Mutational analysis of a nanobody modelled against the flagellar export chaperone FliS

The starting design is a 113-residue nanobody (VHH) that rests mainly on helices of its target, FliS from a Dehalococcoidia bacterium. All structures and effects described here are computed, not measured by experiment.

Target sequence: MSADLTKGLELIRRLYRRADGLMAKAEAALEGGDVEGARPPLFKAQEVISELLKALDFKKGGELAENLRRLYIFVWERLVQAGLTADAAALADARKVWAGLQAAWEEVDA

Starting design: QVQLQESGGGLVQPGGSLRLSCAASGTDVGLTAMGWYRQAPGKERELVASINILNFTKYAESVEGRFTISRDNVKNTLYLQMNSLKPEDTAMYYCRDLDSGSWGQGTQVTVSS

Structure prediction before any mutation:
Amino acid sequence: MSADLTKGLELIRRLYRRADGLMAKAEAALEGGDVEGARPPLFKAQEVISELLKALDFKKGGELAENLRRLYIFVWERLVQAGLTADAAALADARKVWAGLQAAWEEVDA
Amino acid sequence: QVQLQESGGGLVQPGGSLRLSCAASGTDVGLTAMGWYRQAPGKERELVASINILNFTKYAESVEGRFTISRDNVKNTLYLQMNSLKPEDTAMYYCRDLDSGSWGQGTQVTVSS
Repeated sequence: MSADLTKGLELIRRLYRRADGLMAKAEAALEGGDVEGARPPLFKAQEVISELLKALDFKKGGELAENLRRLYIFVWERLVQAGLTADAAALADARKVWAGLQAAWEEVDA
Repeated sequence: QVQLQESGGGLVQPGGSLRLSCAASGTDVGLTAMGWYRQAPGKERELVASINILNFTKYAESVEGRFTISRDNVKNTLYLQMNSLKPEDTAMYYCRDLDSGSWGQGTQVTVSS
């Protein structure tokens, strides 16, 4: 595996872990009734998703890119909803899909 | 509540084809990992094919090249296209939501000469 491909995969994994950690912080804040405390990590998670979406636009189409775009948009929209209305269920939707993405990437490495 | 309903089973001769469908409700087929399992008489259920959220697929060795898993996100339906059927493919076939662990009721496939 080339050094450039390995570095690209490591960056993606790092961004995925960062987004997951931010969503976990927001979830804990909402469970504790701290709506304002949930908003900064939700906003930062949205920024991570936006950066991943930008990276897709540079690489062009294909079925994988189309599936990733669809899933990233879904997660992003759920995070926006969670922040706007303190909607813990919307955040749970985002986290479930995010976990599915992380699991799917592990199948590529295996 | 996740509900899965299989259809499309039946009696078919060796070499024939069948297409199984699994209509889902309470879950979004396009946002979860899904699978087809089968259980022959006197045997345990075995994984036949799976598809993850990114459309990566896996197949049991015994069906690879003959079976194709797919899904239609608009219809919220999972499919199994079964070609070149053999008597050993005779089984009850089950759809499964791999995230929740929910099962359908199954549809019988019988391949008989």

Numbering is sequential along each chain and follows no antibody scheme. In the binder's CDR2, Ile53, Leu54 and Phe56 cover a largely hydrophobic target surface that includes Leu64, Leu71, Leu101, Ala104 and Trp105, while Asn52 hydrogen bonds to target Glu107. In CDR1, Leu31 lies against target Phe74 and Val97, and the Gly30 backbone bonds to target Arg70. Asp99 of CDR3 meets target Lys96, and the binder's framework Arg71 sits near the like-charged target Arg70.

All mutations are in the binder, and the residues they contact are the target's. Each variant is made from and compared with the parent, the best design up to that point.

The first variant is p.Asn52Trp/p.Ile53Phe/p.Lys58Asn. Asn52 touches target Ala104 and bonds to Glu107, Ile53 contacts Leu71, Val97, Gly100 and Leu101, and Lys58 grazes Glu107. With these mutations in place, predicted binding falls sharply. No reliable pose emerges, perhaps because two adjacent aromatic rings cannot fit so close to the helix.

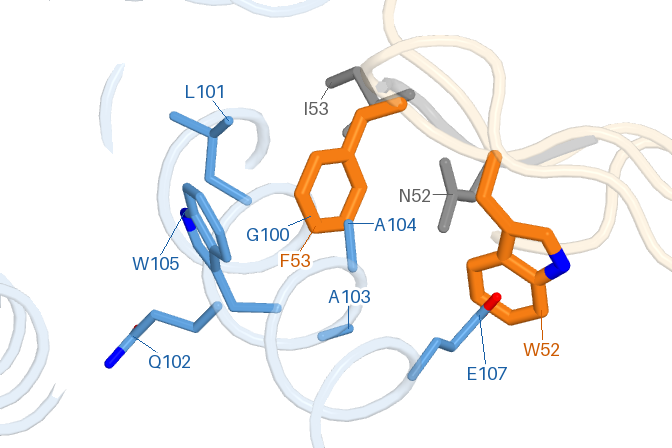
Close-up of p.Asn52Trp/p.Ile53Phe laid onto the parent's pose near target Leu101, Ala104 and Glu107, with old side chains gray, new ones orange and target residues blue. In every panel, a dashed line is a polar contact in that particular model; the text follows the consensus of the predictions, so the two can differ.

In p.Asn52Leu/p.Ile53Glu, the same Glu107 bond donor and its hydrophobic neighbor are replaced. The predicted direction of binding is steeply downward. The complex cannot be modelled with confidence. Leucine cannot donate the hydrogen bond, and glutamate brings charge to a nonpolar patch, so either could contribute.

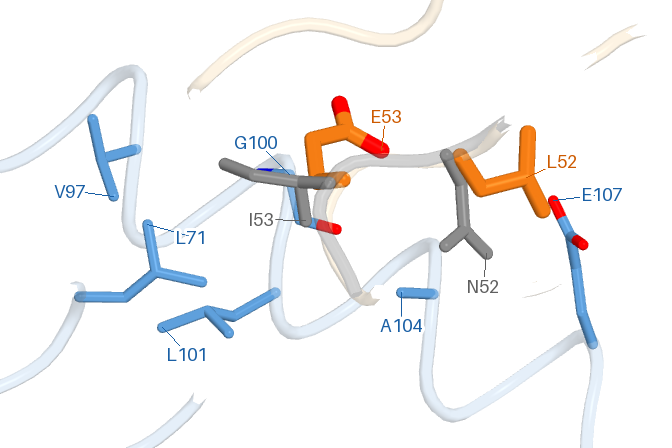
p.Asn52Leu/p.Ile53Glu on the parent's pose, with target Leu71, Leu101, Ala104 and Glu107.

The variant p.Asn52Leu/p.Asn55Gly alters Asn52 together with Asn55, which only brushes target Glu63 and Asn67. The prediction is that it greatly reduces binding. Again there is no dependable pose. Suspicion falls on the shared loss of Asn52, although glycine could also loosen the loop.

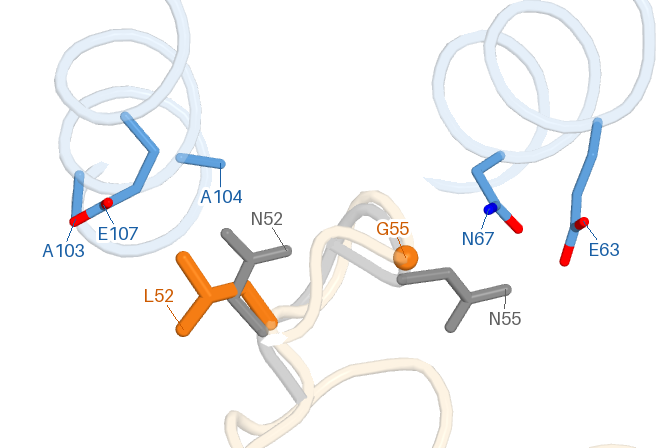
p.Asn52Leu/p.Asn55Gly beside target Glu63, Asn67, Ala104 and Glu107.

Next is p.Leu54Ile/p.Leu98Arg. Leu54 reaches target Leu64, Leu68, Leu101, Ala104 and Trp105, whereas Leu98 in CDR3 has no lasting contact. The modelled interaction benefits, and this variant becomes the parent. Ile54 keeps only Ala104 and Trp105, but Arg98 forms a salt bridge with Glu107. Binder Asn52 adds a bond to the Ala104 backbone and Phe56 meets Glu107, while Ile53 leaves Val97. The new charge pair is a plausible source of the gain, though it is not tested alone.

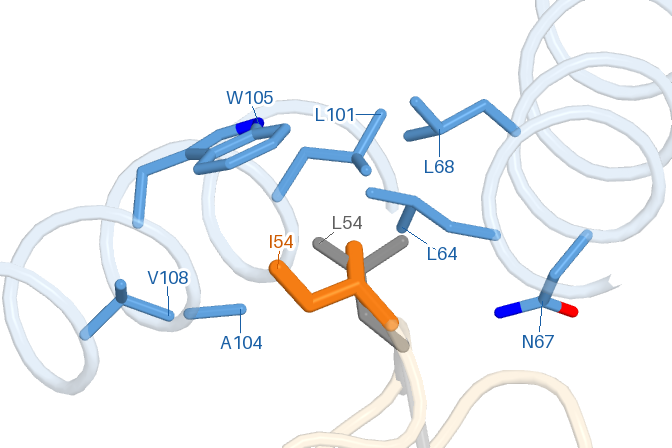
p.Leu54Ile among target Leu64, Leu68, Leu101, Ala104 and Trp105.

The variant p.Asn52Leu/p.Ile53Glu/p.Phe56Val replaces Asn52, now bonded to target Ala104 and Glu107; Ile53, which touches Leu71, Gly100 and Leu101 and bonds through its backbone to Asn67; and Phe56, which lies on Glu107 and Val108. Its predicted affinity is lower than the parent's. Leu52 touches both former partners without bonding, Glu53 keeps only the backbone bond, and Val56 keeps only Val108. A new salt bridge from binder Lys58 to Glu107 apparently does not make up for these losses.

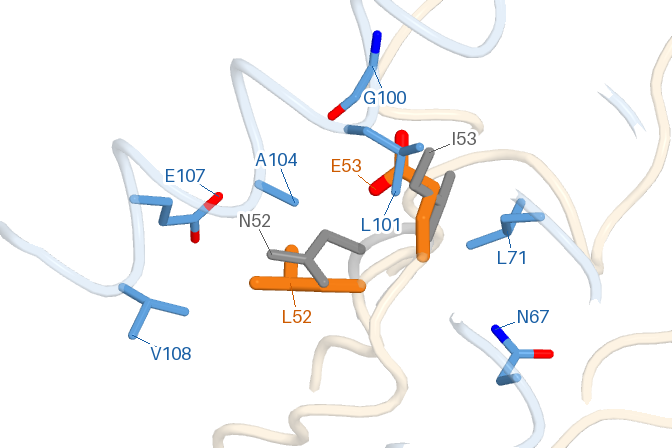
p.Asn52Leu/p.Ile53Glu with target Asn67, Leu71, Ala104 and Glu107.

The pair p.Asn52Leu/p.Ile53Glu then recurs on the current parent, changing the same contacts at 52 and 53 but leaving Phe56. For predicted binding, it is detrimental. The hydrogen bonds at 52 and the hydrophobic contacts at 53 again disappear, although binder Asp28 gains a salt bridge with target Arg70. The decline therefore does not require Val56.

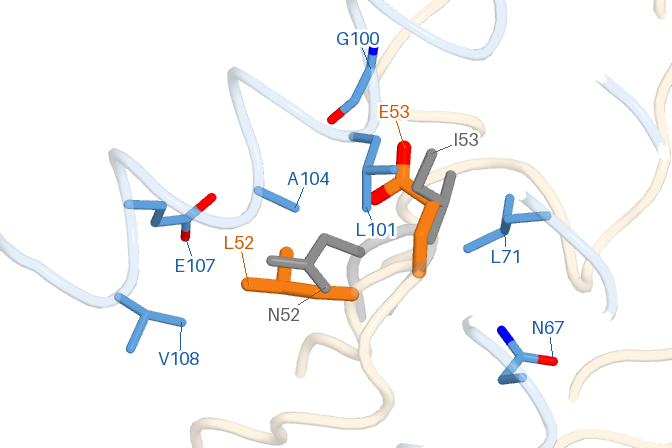
p.Asn52Leu/p.Ile53Glu near target Leu71, Gly100, Leu101 and Glu107.

In p.Gly30Leu/p.Asn52Phe, the mutations affect Gly30, whose backbone bonds to target Arg70, and Asn52, the partner of Ala104 and Glu107. With both in place, computed binding drops steeply. No credible pose is found. Phenylalanine cannot make the asparagine's side-chain bonds, and leucine may crowd a close backbone approach.

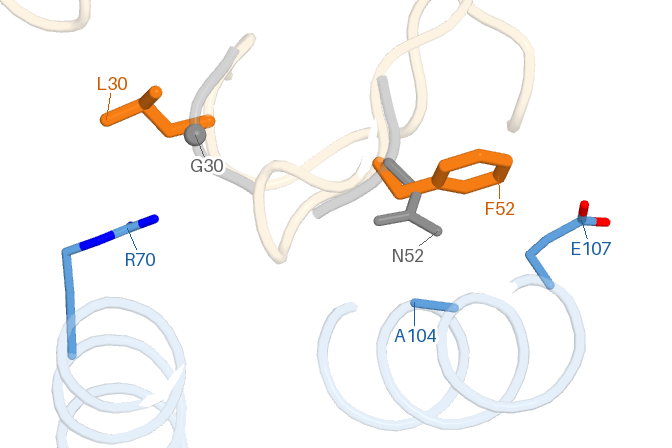
p.Gly30Leu/p.Asn52Phe with target Arg70, Ala104 and Glu107.

The variant p.Ile53Glu/p.Phe56Val/p.Asp99Asn changes Ile53, at target Asn67, Leu71, Gly100 and Leu101; Phe56, at Glu107 and Val108; and Asp99, which by now has no stable contact. Predicted binding moves upward, and all three mutations are carried forward. The pose shifts. Glu53 lies against Leu71, Leu101 and Ala104, presumably through its methylene groups, Val56 keeps both contacts, and Asn99 skims Lys96 and Gly100.

In the binder's CDR1, Asp28 pairs with target Arg70, Gly30 switches its bond to Asn67, and Leu31 trades Phe74 for Asn67. Binder Arg71 no longer sits near target Arg70, which may relieve repulsion. No single mutation can be credited, but the tolerance of Glu53 and Val56 here points to Leu52 as the earlier liability.

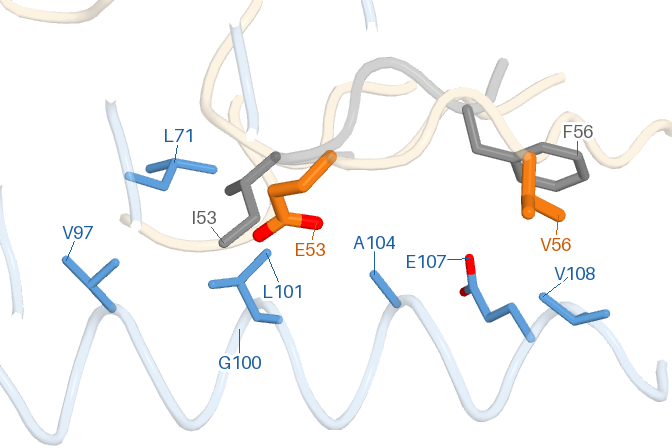
p.Ile53Glu/p.Phe56Val with target Leu71, Leu101, Ala104, Glu107 and Val108.

In p.Leu31Ser/p.Lys58Arg, the outgoing Leu31 contacts target Asn67, Arg70 and Leu71, while Lys58 touches Glu107 and Ala110 and bonds to their backbones. The variant is predicted to reduce binding greatly. Ser31 retains only Asn67, Arg58 retains only Glu107, and binder Arg98 loses its salt bridge. Serine is probably too small and polar to cover Leu71, and the larger head group at 58 may disturb the arrangement around Glu107.

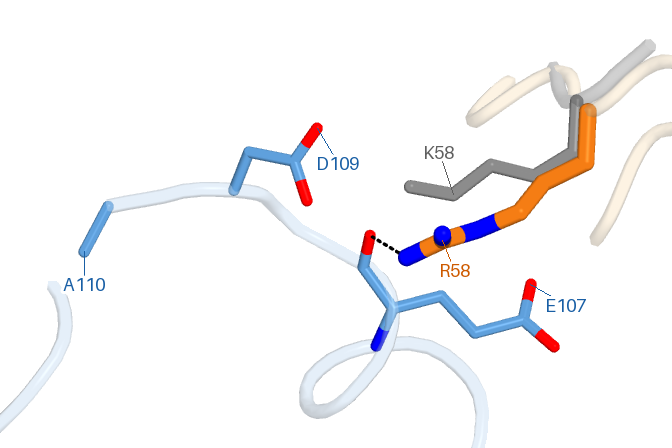
p.Lys58Arg beside target Glu107, Asp109 and Ala110.

The variant p.Asp28Gly/p.Asn52Asp replaces the salt-bridge partner of target Arg70 and the asparagine bonded to Ala104 and Glu107. The modelled interaction suffers badly, with no trustworthy pose. Aspartate has nearly the shape of asparagine, but it lacks the amide donor and would face a like charge in Glu107. The missing salt bridge may add to the cost.

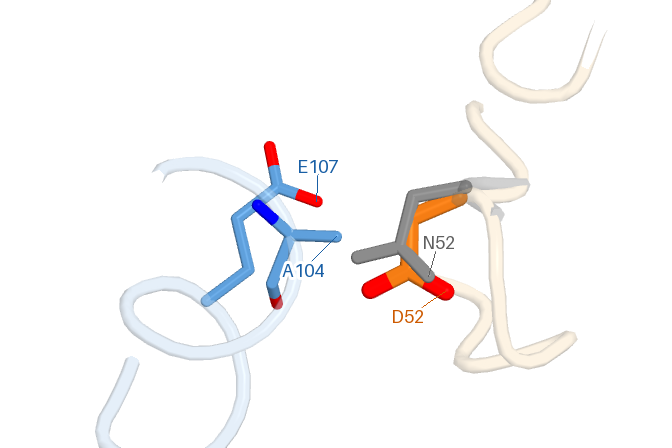
p.Asn52Asp on the parent's pose, with target Ala104 and Glu107.

In p.Ile54Val/p.Asn55Val, the outgoing Ile54 now contacts target Leu64, Leu68, Ala104 and Trp105, and Asn55 just reaches Leu64. Predicted affinity is higher than the parent's, and both valines are kept. Val54 gives up only Leu68, while Val55 settles against Glu63 and Leu64. Binder Glu53 regains its backbone bond to Asn67, and framework Arg71 forms a salt bridge with Glu63 as the bond from binder Asn73 to that residue lapses. Two compact nonpolar side chains may let the loop sit more snugly around Leu64.

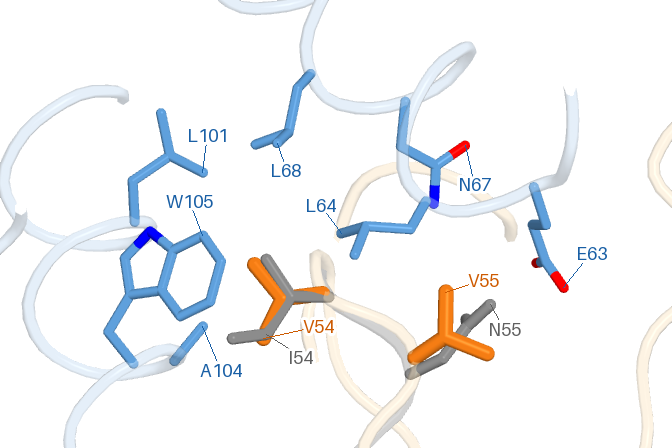
p.Ile54Val/p.Asn55Val with target Glu63, Leu64, Leu68, Ala104 and Trp105.

The variant p.Leu31Ile/p.Val55Ala/p.Asn99Gln alters Leu31, on target Asn67, Arg70 and Leu71; Val55, on Glu63 and Leu64; and Asn99, which grazes Gly100. For computed binding, the combination is strongly detrimental. Ile31 loses Arg70, Ala55 scarcely reaches Leu64, and Gln99 merely brushes Lys96. Binder Val54 also leaves Leu64, and Glu53 and Lys58 each lose a hydrogen bond, while Asn73 gains bonds to Glu63 and Asn67. Poorer coverage of Leu64 is a likely contributor.

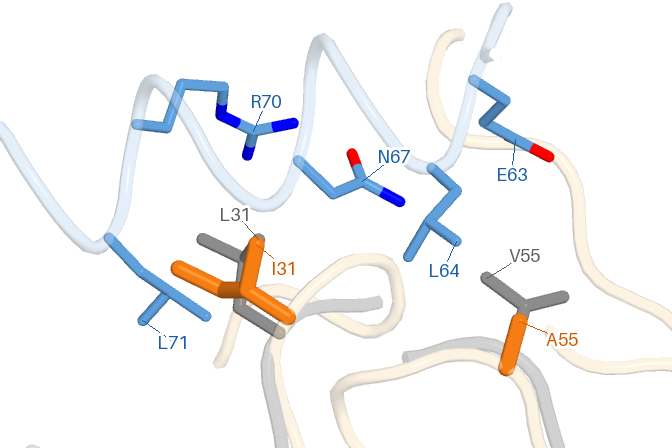
p.Leu31Ile/p.Val55Ala with target Glu63, Leu64, Asn67, Arg70 and Leu71.

In p.Gly30Glu/p.Val55Asp, acids replace Gly30, whose backbone bonds to target Asn67, and Val55, which covers Glu63 and Leu64. With them in place, predicted binding falls sharply. No convincing pose remains. Asp55 would probably be repelled by Glu63, and Glu30 adds bulk where the parent has no side chain.

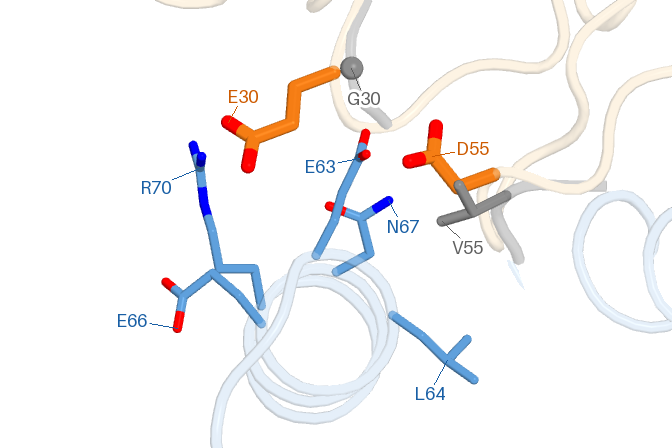
p.Gly30Glu/p.Val55Asp on the parent's pose, with target Glu63, Leu64, Glu66 and Asn67.

The variant p.Leu31Ile/p.Val54Ser/p.Asn99Gly changes Leu31, at target Asn67, Arg70 and Leu71; Val54, at Leu64, Ala104 and Trp105; and Asn99, at the edge of Gly100. The expected direction of binding is steeply downward, and the pose is unresolved. A hydroxyl is likely ill suited to the hydrophobic site at 54, though Ile31 also appears in the earlier decline.

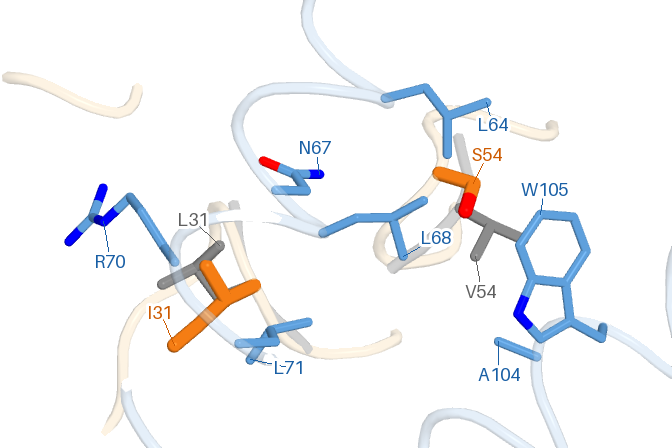
p.Leu31Ile/p.Val54Ser on the parent's pose, with target Leu64, Leu71, Ala104 and Trp105.

Next is p.Lys58Pro/p.Asn99Asp. In this parent, Lys58 touches target Glu107, bonds to its backbone and forms a salt bridge with Asp109, while Asn99 remains peripheral. The prediction is a large reduction in binding. No pose is well supported. Proline can supply neither the charge nor the hydrogen bond, and both mutations make the binder more negative, which probably suits this acidic region poorly.

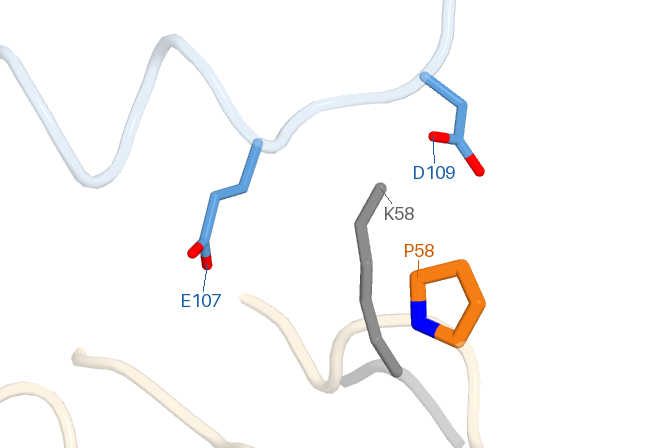
p.Lys58Pro on the parent's pose, with target Glu107 and Asp109.

The variant p.Val55Ile/p.Lys58Arg makes conservative changes to the residues facing target Glu63 and Leu64, and Glu107 and Asp109, respectively. The modelled interaction suffers. Ile55 keeps both contacts, and Arg58 keeps the hydrogen bond and salt bridge but no longer lies against Glu107. So small a change does not clearly explain the decline.

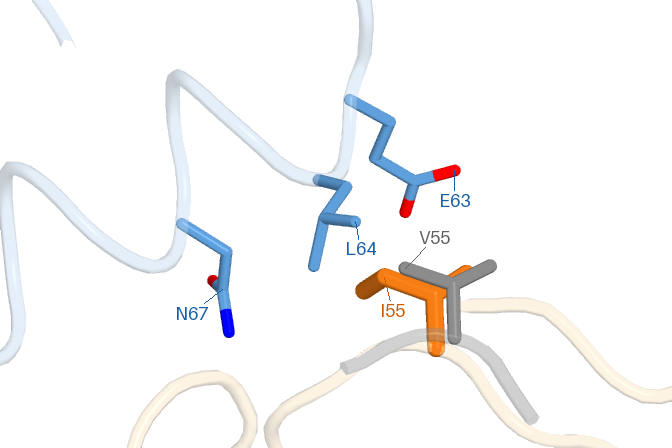
p.Val55Ile beside target Glu63, Leu64 and Asn67.

In p.Gly30Ser/p.Asn52Gln/p.Val56Leu, the outgoing Gly30 bonds to target Asn67, Asn52 bonds to Ala104 and Glu107, and Val56 touches Glu107 and Val108. Predicted affinity is far lower than the parent's, and the binder finds no assured position. Glutamine keeps the amide but may hold it too far out, although the other two enlargements could also matter.

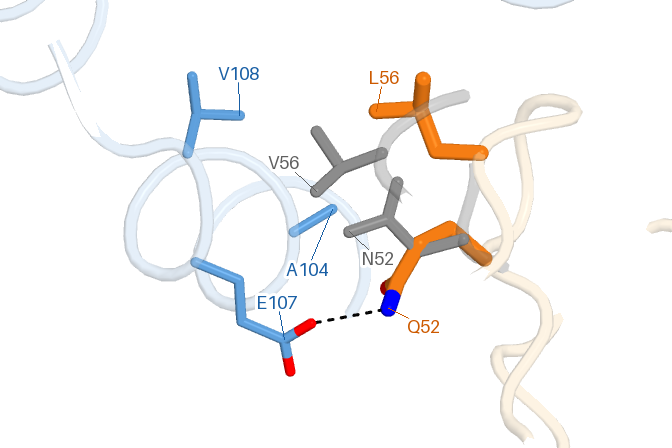
p.Asn52Gln/p.Val56Leu with target Ala104, Glu107 and Val108.

The variant p.Leu31Trp/p.Asn52Tyr/p.Val56Asn replaces the leucine over target Asn67, Arg70 and Leu71, the asparagine at Ala104 and Glu107, and the valine against Glu107 and Val108. For predicted binding, it is highly detrimental. The model yields no reliable complex. The rings may crowd the helices, and a polar Asn56 is probably a poor partner for Val108.

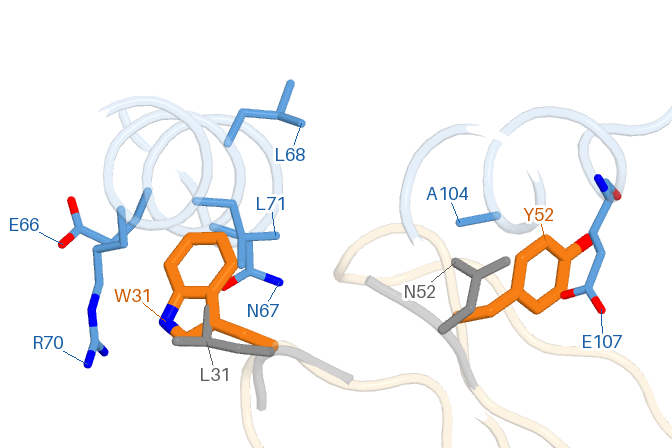
p.Leu31Trp/p.Asn52Tyr on the parent's pose, with target Asn67, Arg70, Leu71, Ala104 and Glu107.

In p.Val54Phe/p.Val56Gly/p.Arg98Asn, the mutations affect Val54, on target Leu64, Ala104 and Trp105; Val56, on Glu107 and Val108; and Arg98, which pairs with Glu107. With these in place, computed binding drops steeply. No dependable pose is obtained. Phenylalanine may overfill its site, while glycine removes a nonpolar contact and asparagine removes the charge.

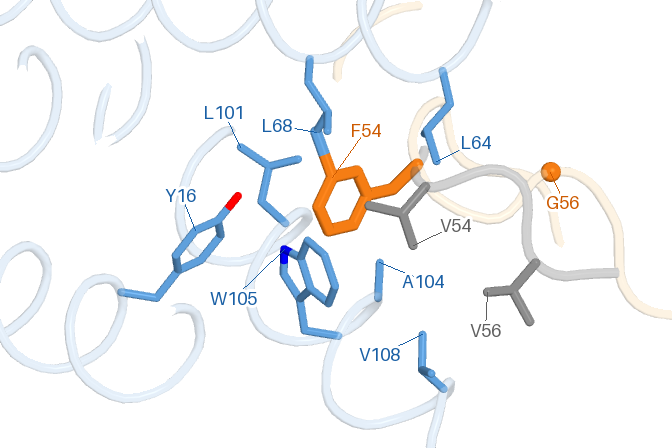
p.Val54Phe/p.Val56Gly with target Leu64, Ala104, Trp105 and Val108.

The best design overall is the parent established by p.Ile54Val/p.Asn55Val. Relative to the start, it carries p.Ile53Glu/p.Leu54Val/p.Asn55Val/p.Phe56Val/p.Leu98Arg/p.Asp99Asn. It is predicted to bind far better, and its interface is modelled with confidence.

Final design: QVQLQESGGGLVQPGGSLRLSCAASGTDVGLTAMGWYRQAPGKERELVASINEVVVTKYAESVEGRFTISRDNVKNTLYLQMNSLKPEDTAMYYCRDRNSGSWGQGTQVTVSS

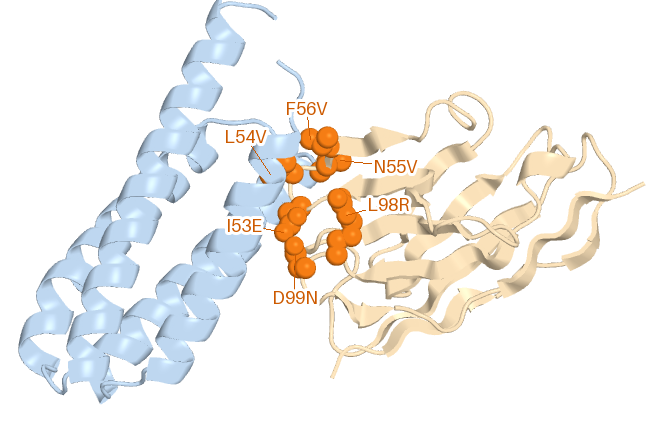
The whole final complex, with the target pale blue, the binder pale orange and side chains that differ from the start as orange spheres.

The predictions favor a binder whose CDR2 carries the interface. Asn52 is the clearest preference, bonding to target Ala104 and Glu107, and every variant that replaces it scores below its parent. Compact aliphatic residues suit positions 54 to 56, with valines covering target Leu64, Ala104, Trp105 and Val108. Position 53 accepts glutamate against target Leu71 and Ala104 when Asn52 is present. In CDR1, the models favor Gly30 for its backbone bond to target Asn67 and Leu31 for covering Arg70 and Leu71. Around this core, positive binder residues meet the target's acids: Arg98 with Glu107, Lys58 with Asp109 and Arg71 with Glu63.

The predictions disfavor aromatic residues at 31, 52 and 54, acids at 52 and 55, any side chain tried at 30, very small or polar replacements at 31 and 54 to 56, and replacement of Lys58, even by arginine. Because every variant combines mutations, these preferences are inferred from recurring patterns and modelled contacts.